# Substitutions in a minibinder against the copper chaperone PCu(A)C

The target is the copper chaperone PCu(A)C from Saliniradius amylolyticus.

Target sequence: MPVLAQAAVSSSEARIRLLPPGVPNTAAYVTVLNSGEKDITIVGAQSDVAERVELHNHVMDDGMMSMQKQDEIPLPAGSEVRFQPGGYHIMLFDLKAPLSANTPVSIRLLLDNGQSLMFSAKPQKPQSEHHH

Starting binder sequence: SEEEEEEEEFDKQLEAVIEFLEEELDEAKKALKDDNISKSFRKFIKRTKKMIKKEIKKAKKLIGKKGKKKQLKSIFKNVAELAFFMDIVEEKLQ

All structures here are models, and each effect on binding comes from a computed interface score rather than an experiment.

## Trial 1: Glutamate 90 to methionine

Glu90, in the binder's third helix, lies near the like charge of target Glu129. Replacing it with methionine leaves the score essentially unchanged. Met90 rests against target Gln127, but trading a possible repulsion for this contact seems to matter little. The starting design remains the current lead.

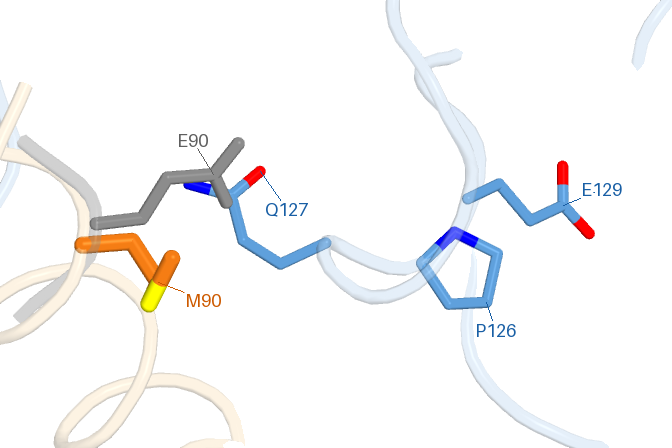
Glutamate 90 to methionine near target Pro126, Gln127 and Glu129, with the old side chain gray, the new one orange and target residues blue. The close-ups each come from a single predicted structure, whose polar contacts are dashed; a bond that most other predictions lack is treated as absent in the text.

## Trial 2: Arginine 47 to tyrosine

From the binder's second helix, Arg47 hydrogen-bonds to the backbone of target Gly63 and lies against target Met64. The tyrosine variant is predicted to bind about as tightly as the current lead and is not kept. Tyr47 has no stable contact with the target, which suggests that the arginine's interactions are dispensable.

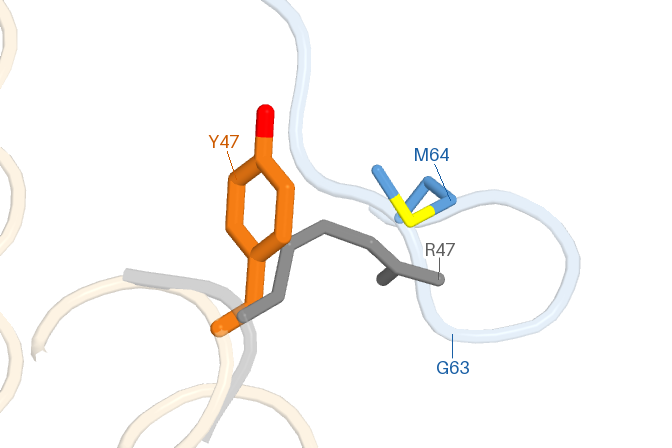
Arginine 47 to tyrosine, with target Gly63 and Met64.

## Trial 3: Lysine 43 to arginine

Lys43, also in the binder's second helix, only grazes target Asp62. The score does not distinguish the substitution from the current lead, so lysine stays. Arg43 does form a salt bridge with Asp62, but an ion pair on a loop may gain little because water competes for both charges.

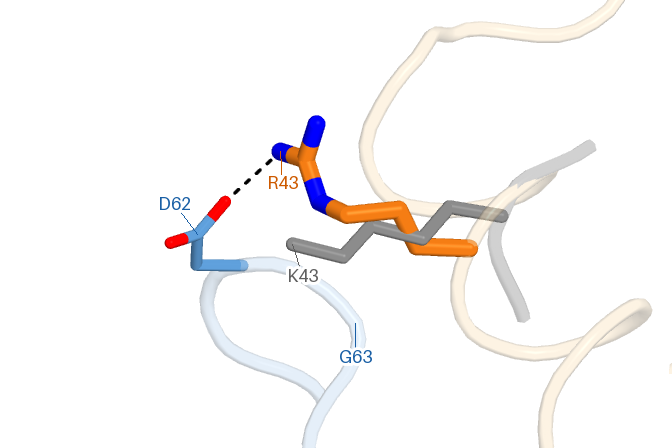
Lysine 43 to arginine, beside target Asp62 and Gly63.

## Trial 4: Glutamate 91 to alanine

Near the end of the binder's third helix, Glu91 leans on target Pro85. Shortening it to alanine has no appreciable effect on predicted binding, and the current lead stands. Ala91 still reaches Pro85, so the contact probably needs only the base of the side chain.

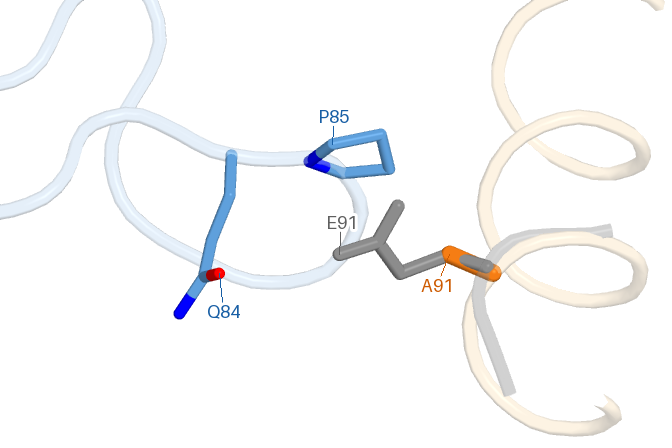
Glutamate 91 to alanine, with target Gln84 and Pro85.

## Trial 5: Glutamate 27 to leucine

Glu27, in the binder's first helix, has no consistent partner on the target. With leucine here, the design ties with the current lead by the score and is set aside. Leu27 meets target Gln127, a polar residue near the chain's end that probably offers little hydrophobic surface to bury.

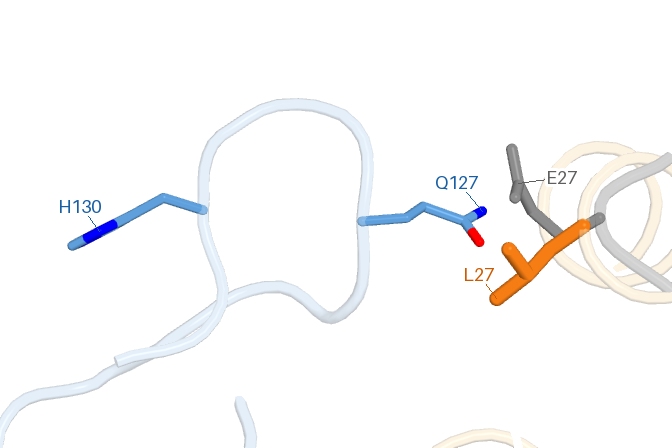
Glutamate 27 to leucine, near target Gln127 and His130.

## Trial 6: Glutamate 91 to histidine

Binder Glu91, which touches target Pro85, now becomes histidine. Predicted binding holds steady, and glutamate is retained. His91 contacts target Gln84 as well as Pro85. Together with the alanine result, this suggests a position fairly indifferent to size and charge.

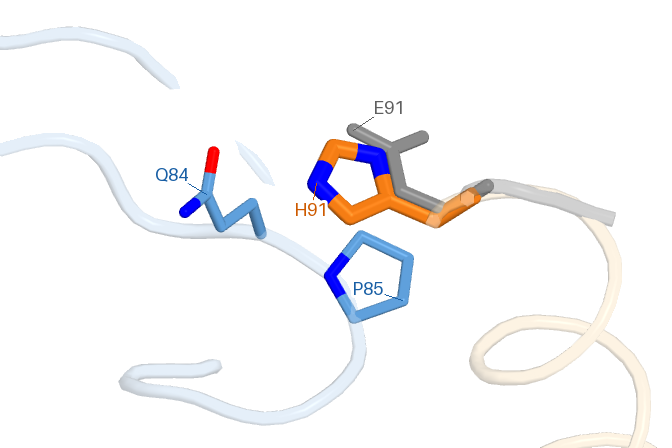
Glutamate 91 to histidine, beside target Gln84 and Pro85.

## Trial 7: Alanine 83 to leucine

Ala83, in the binder's third helix, makes only glancing contact with target Arg17 and Leu19. The leucine variant is far inferior by the score and is discarded. Leu83 settles against Leu19, but the salt bridge between binder Glu24 and target Arg17 disappears. The likely cause is crowding: a branched side chain in a space suited to a methyl group can disturb the interactions around it.

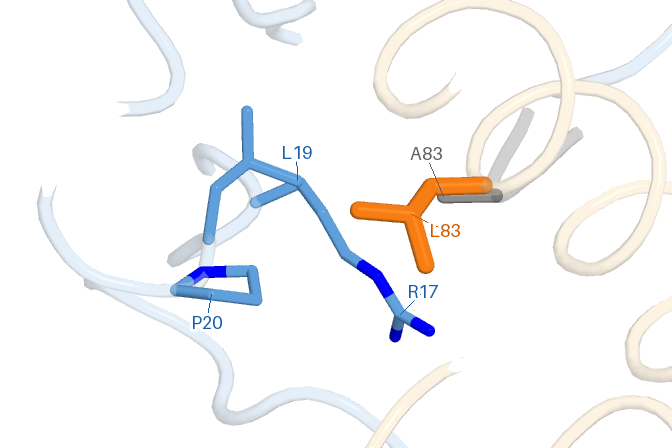
Alanine 83 to leucine, with target Arg17, Leu19 and Pro20.

## Trial 8: Glutamate 90 to lysine

This substitution reverses the charge of binder Glu90, the neighbor of target Glu129. The result is level with the current lead by the score, and nothing is carried forward. Lys90 ends up close to target Arg17, so it may simply exchange one like-charge pairing for another.

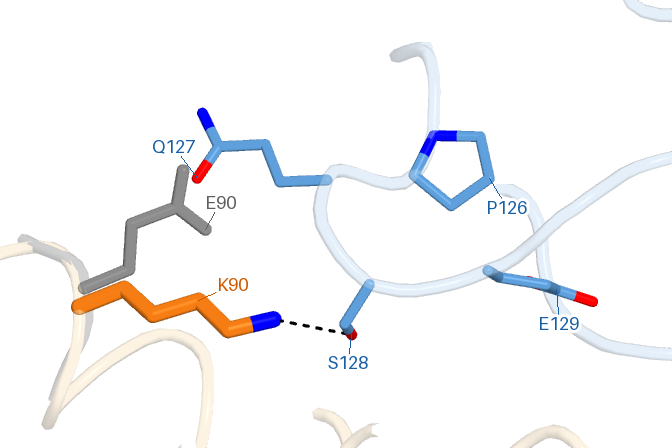
Glutamate 90 to lysine, near target Pro126, Gln127, Ser128 and Glu129.

## Trial 9: Phenylalanine 20 to tyrosine

Phe20, in the binder's first helix, sits against target Leu19 and Pro20. With a hydroxyl added to its ring, the design is predicted to bind much more weakly, so phenylalanine stays.

Tyr20 keeps those contacts and also reaches target Pro126. Elsewhere, binder Ala83 closes onto target Leu19, and binder Asp87 gains a hydrogen bond to target Tyr29. These additions do not explain the loss. One possibility is that the hydroxyl gives up its water to enter a nonpolar site without finding a partner there.

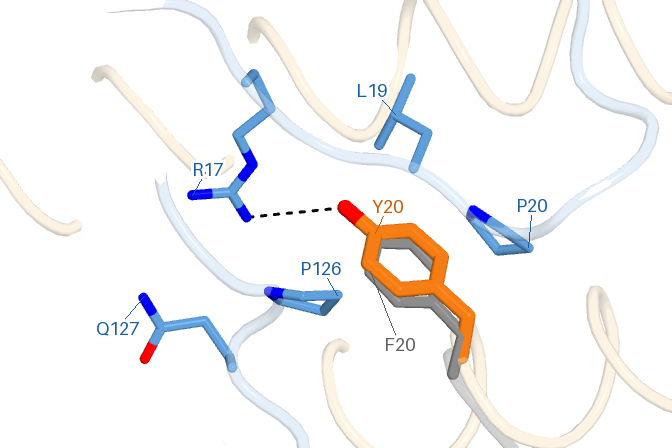
Phenylalanine 20 to tyrosine, among target Arg17, Leu19, Pro20, Pro126 and Gln127.

## Trial 10: Phenylalanine 76 to methionine

Phe76, in the binder's third helix, covers Gly22, Val23 and Pro24 of a target loop. The methionine variant is predicted to bind more tightly and becomes the current lead.

Met76 keeps Gly22 and Val23 but lets go of Pro24. Meanwhile, binder Gln13 comes against target Pro21, and binder Lys43 against target Gly63. An aliphatic side chain may fit this loop more easily than a broad, rigid ring, allowing the binder to seat better overall.

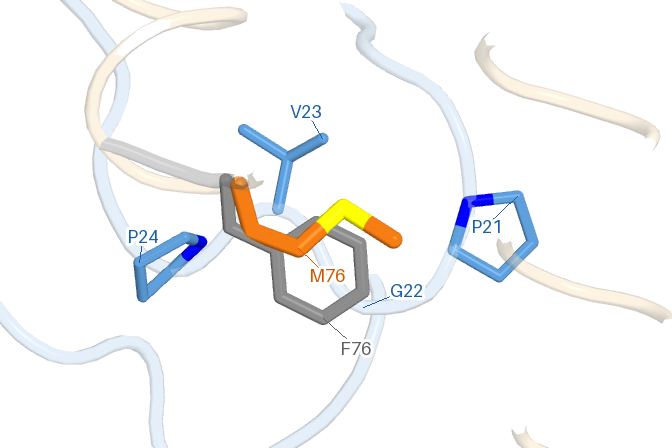
Phenylalanine 76 to methionine, at the target loop of Pro21, Gly22, Val23 and Pro24.

## Trial 11: Phenylalanine 84 to leucine

Further along the binder's third helix, Phe84 presses on target Thr26, Ala27 and Met91. Leucine proves superior by the score, and the current lead now carries both Met76 and Leu84. The new side chain retains Ala27 and Met91 while losing Thr26. It plausibly supplies the hydrophobic contact this strand surface needs with less bulk to accommodate, although the contacts alone do not establish that.

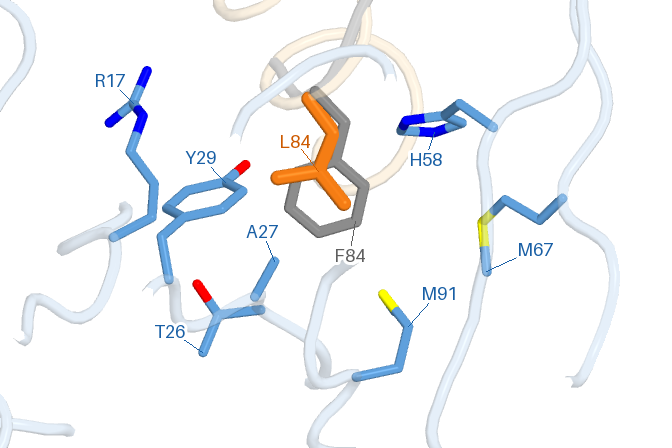
Phenylalanine 84 to leucine, among target Arg17, Thr26, Ala27, Tyr29, His58, Met67 and Met91.

## Trial 12: Glutamate 91 to histidine

Binder Glu91 still rests on target Pro85, and histidine is tried again, this time alongside Met76 and Leu84. The score shows no real difference, so the substitution is dropped. His91 again adds target Gln84, while binder Lys43 slips away from target Gly63. The tolerance of position 91 appears to persist in the new background.

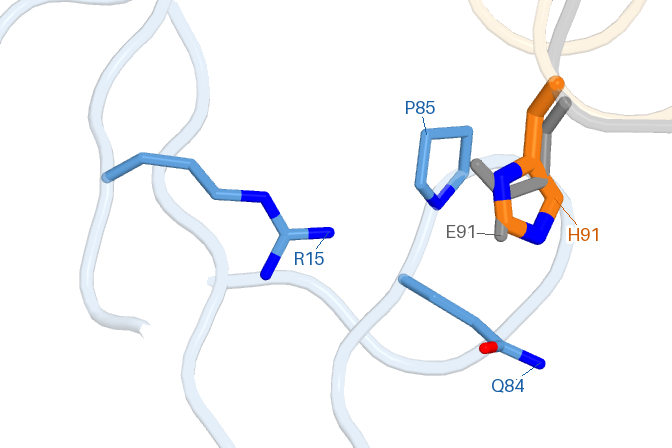
Glutamate 91 to histidine, with target Arg15, Gln84 and Pro85.

## Trial 13: Lysine 73 to arginine

Lys73, in the binder's third helix, makes no lasting contact with the target. The arginine variant is predicted to bind about as well as the current lead, which is retained. Arg73 forms a salt bridge with target Asp94. As at binder position 43, an ion pair on the periphery seems to add little.

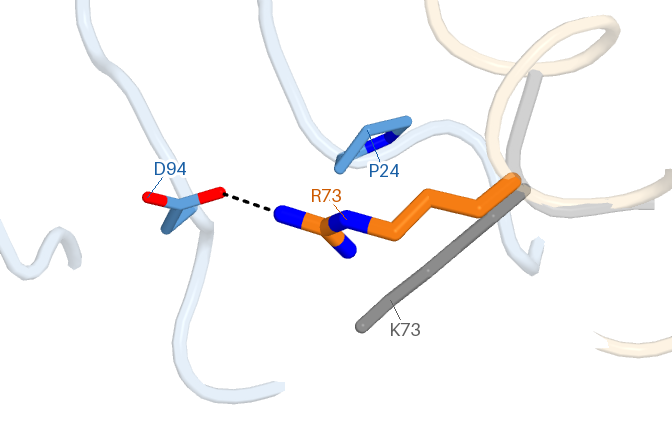
Lysine 73 to arginine, near target Pro24 and Asp94.

## Trial 14: Glutamate 27 to aspartate

In the current lead, binder Glu27 just brushes target Ser128. Shortening it to aspartate is neutral by the score, and glutamate stays. Asp27 instead skims target Gln127. Given the leucine result as well, this position probably lies too far toward the edge to have much influence.

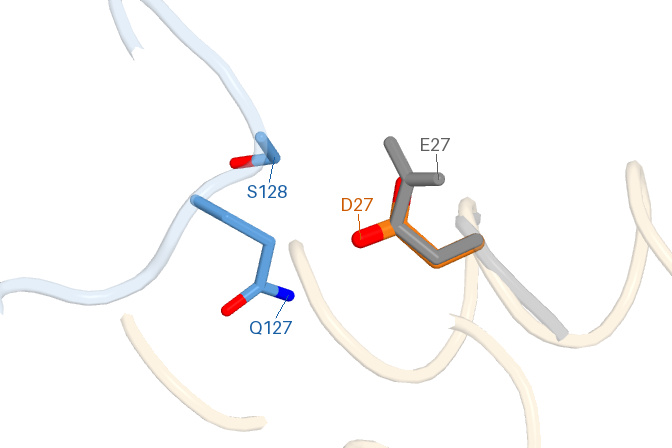
Glutamate 27 to aspartate, beside target Gln127 and Ser128.

## Trial 15: Glutamate 90 to glutamine

Binder Glu90 now makes only faint contact with target Pro126 and Gln127. Replacing the acid with an amide leaves predicted binding where it was, and the current lead is unchanged. Gln90 has no persistent target contact. Acidic, basic, polar and nonpolar residues have all fared similarly here, suggesting that this side chain contributes little.

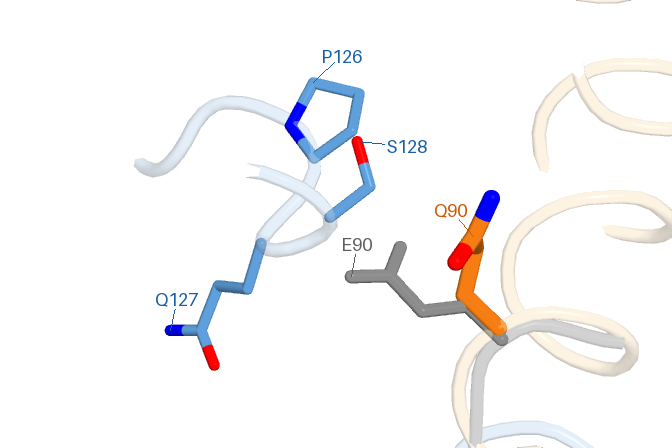
Glutamate 90 to glutamine, near target Pro126, Gln127 and Ser128.

## Trial 16: Methionine 76 to leucine

Binder Met76 lies against target Gly22 and Val23. Leucine is comparable by the score, so methionine is kept. Leu76 touches the same residues, though binder Gln13 loses target Pro21 and binder Val17 loses target Pro20. The earlier gain at position 76 therefore seems to come from replacing the ring with an aliphatic group, with no special need for sulfur or for the Gln13 contact.

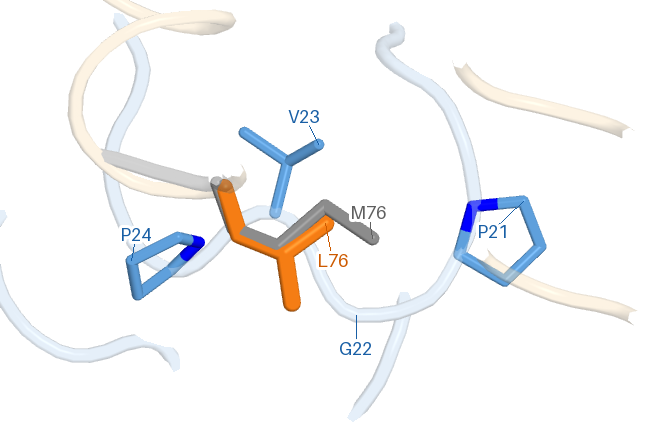
Methionine 76 to leucine, with target Pro21, Gly22, Val23 and Pro24.

## The final design and what the target favors

The best design carries two substitutions, phenylalanine 76 to methionine and phenylalanine 84 to leucine. It is predicted to bind more tightly than the starting design, and its interface is modelled with confidence.

Final binder sequence: SEEEEEEEEFDKQLEAVIEFLEEELDEAKKALKDDNISKSFRKFIKRTKKMIKKEIKKAKKLIGKKGKKKQLKSIMKNVAELALFMDIVEEKLQ

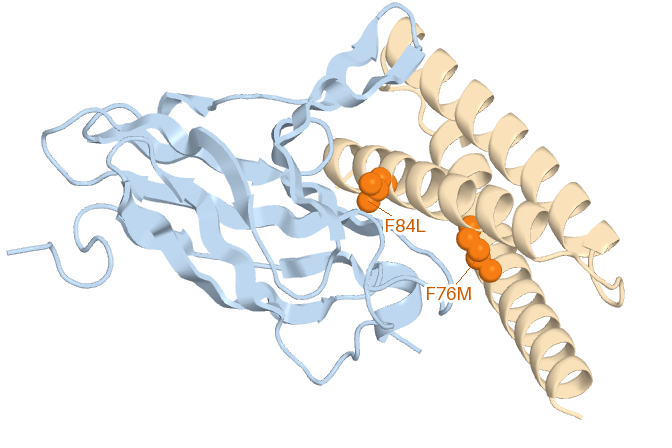
The whole final complex, with the target pale blue, the binder pale orange and the side chains that differ from the start as orange spheres.

The predictions favor closely fitted nonpolar side chains along the target's Leu19 to Val23 loop and the neighboring strands. On the binder, that means phenylalanine at 20 against target Leu19 and Pro20, and a small alanine at 83 beside target Leu19. It also means methionine or leucine at 76 against target Gly22 and Val23, and leucine at 84 against target Ala27 and Met91.

Other contacts appear in both the starting and final models but were never tested by substitution. Binder Glu24 and Asp87 form salt bridges with target Arg17, and binder Val17 and Val79 meet the same nonpolar loop. Binder Phe44, Phe85 and Ile88 gather around target Met65.

The predictions argue most strongly against extra bulk at binder position 83 and a ring hydroxyl at 20, and they also disfavor phenylalanine at 76 and 84. The substitutions tried at binder positions 27, 43, 47, 73, 90 and 91 make little difference, even when they add a salt bridge. For this target, the predictions favor a good fit at the hydrophobic center over more contacts around the rim.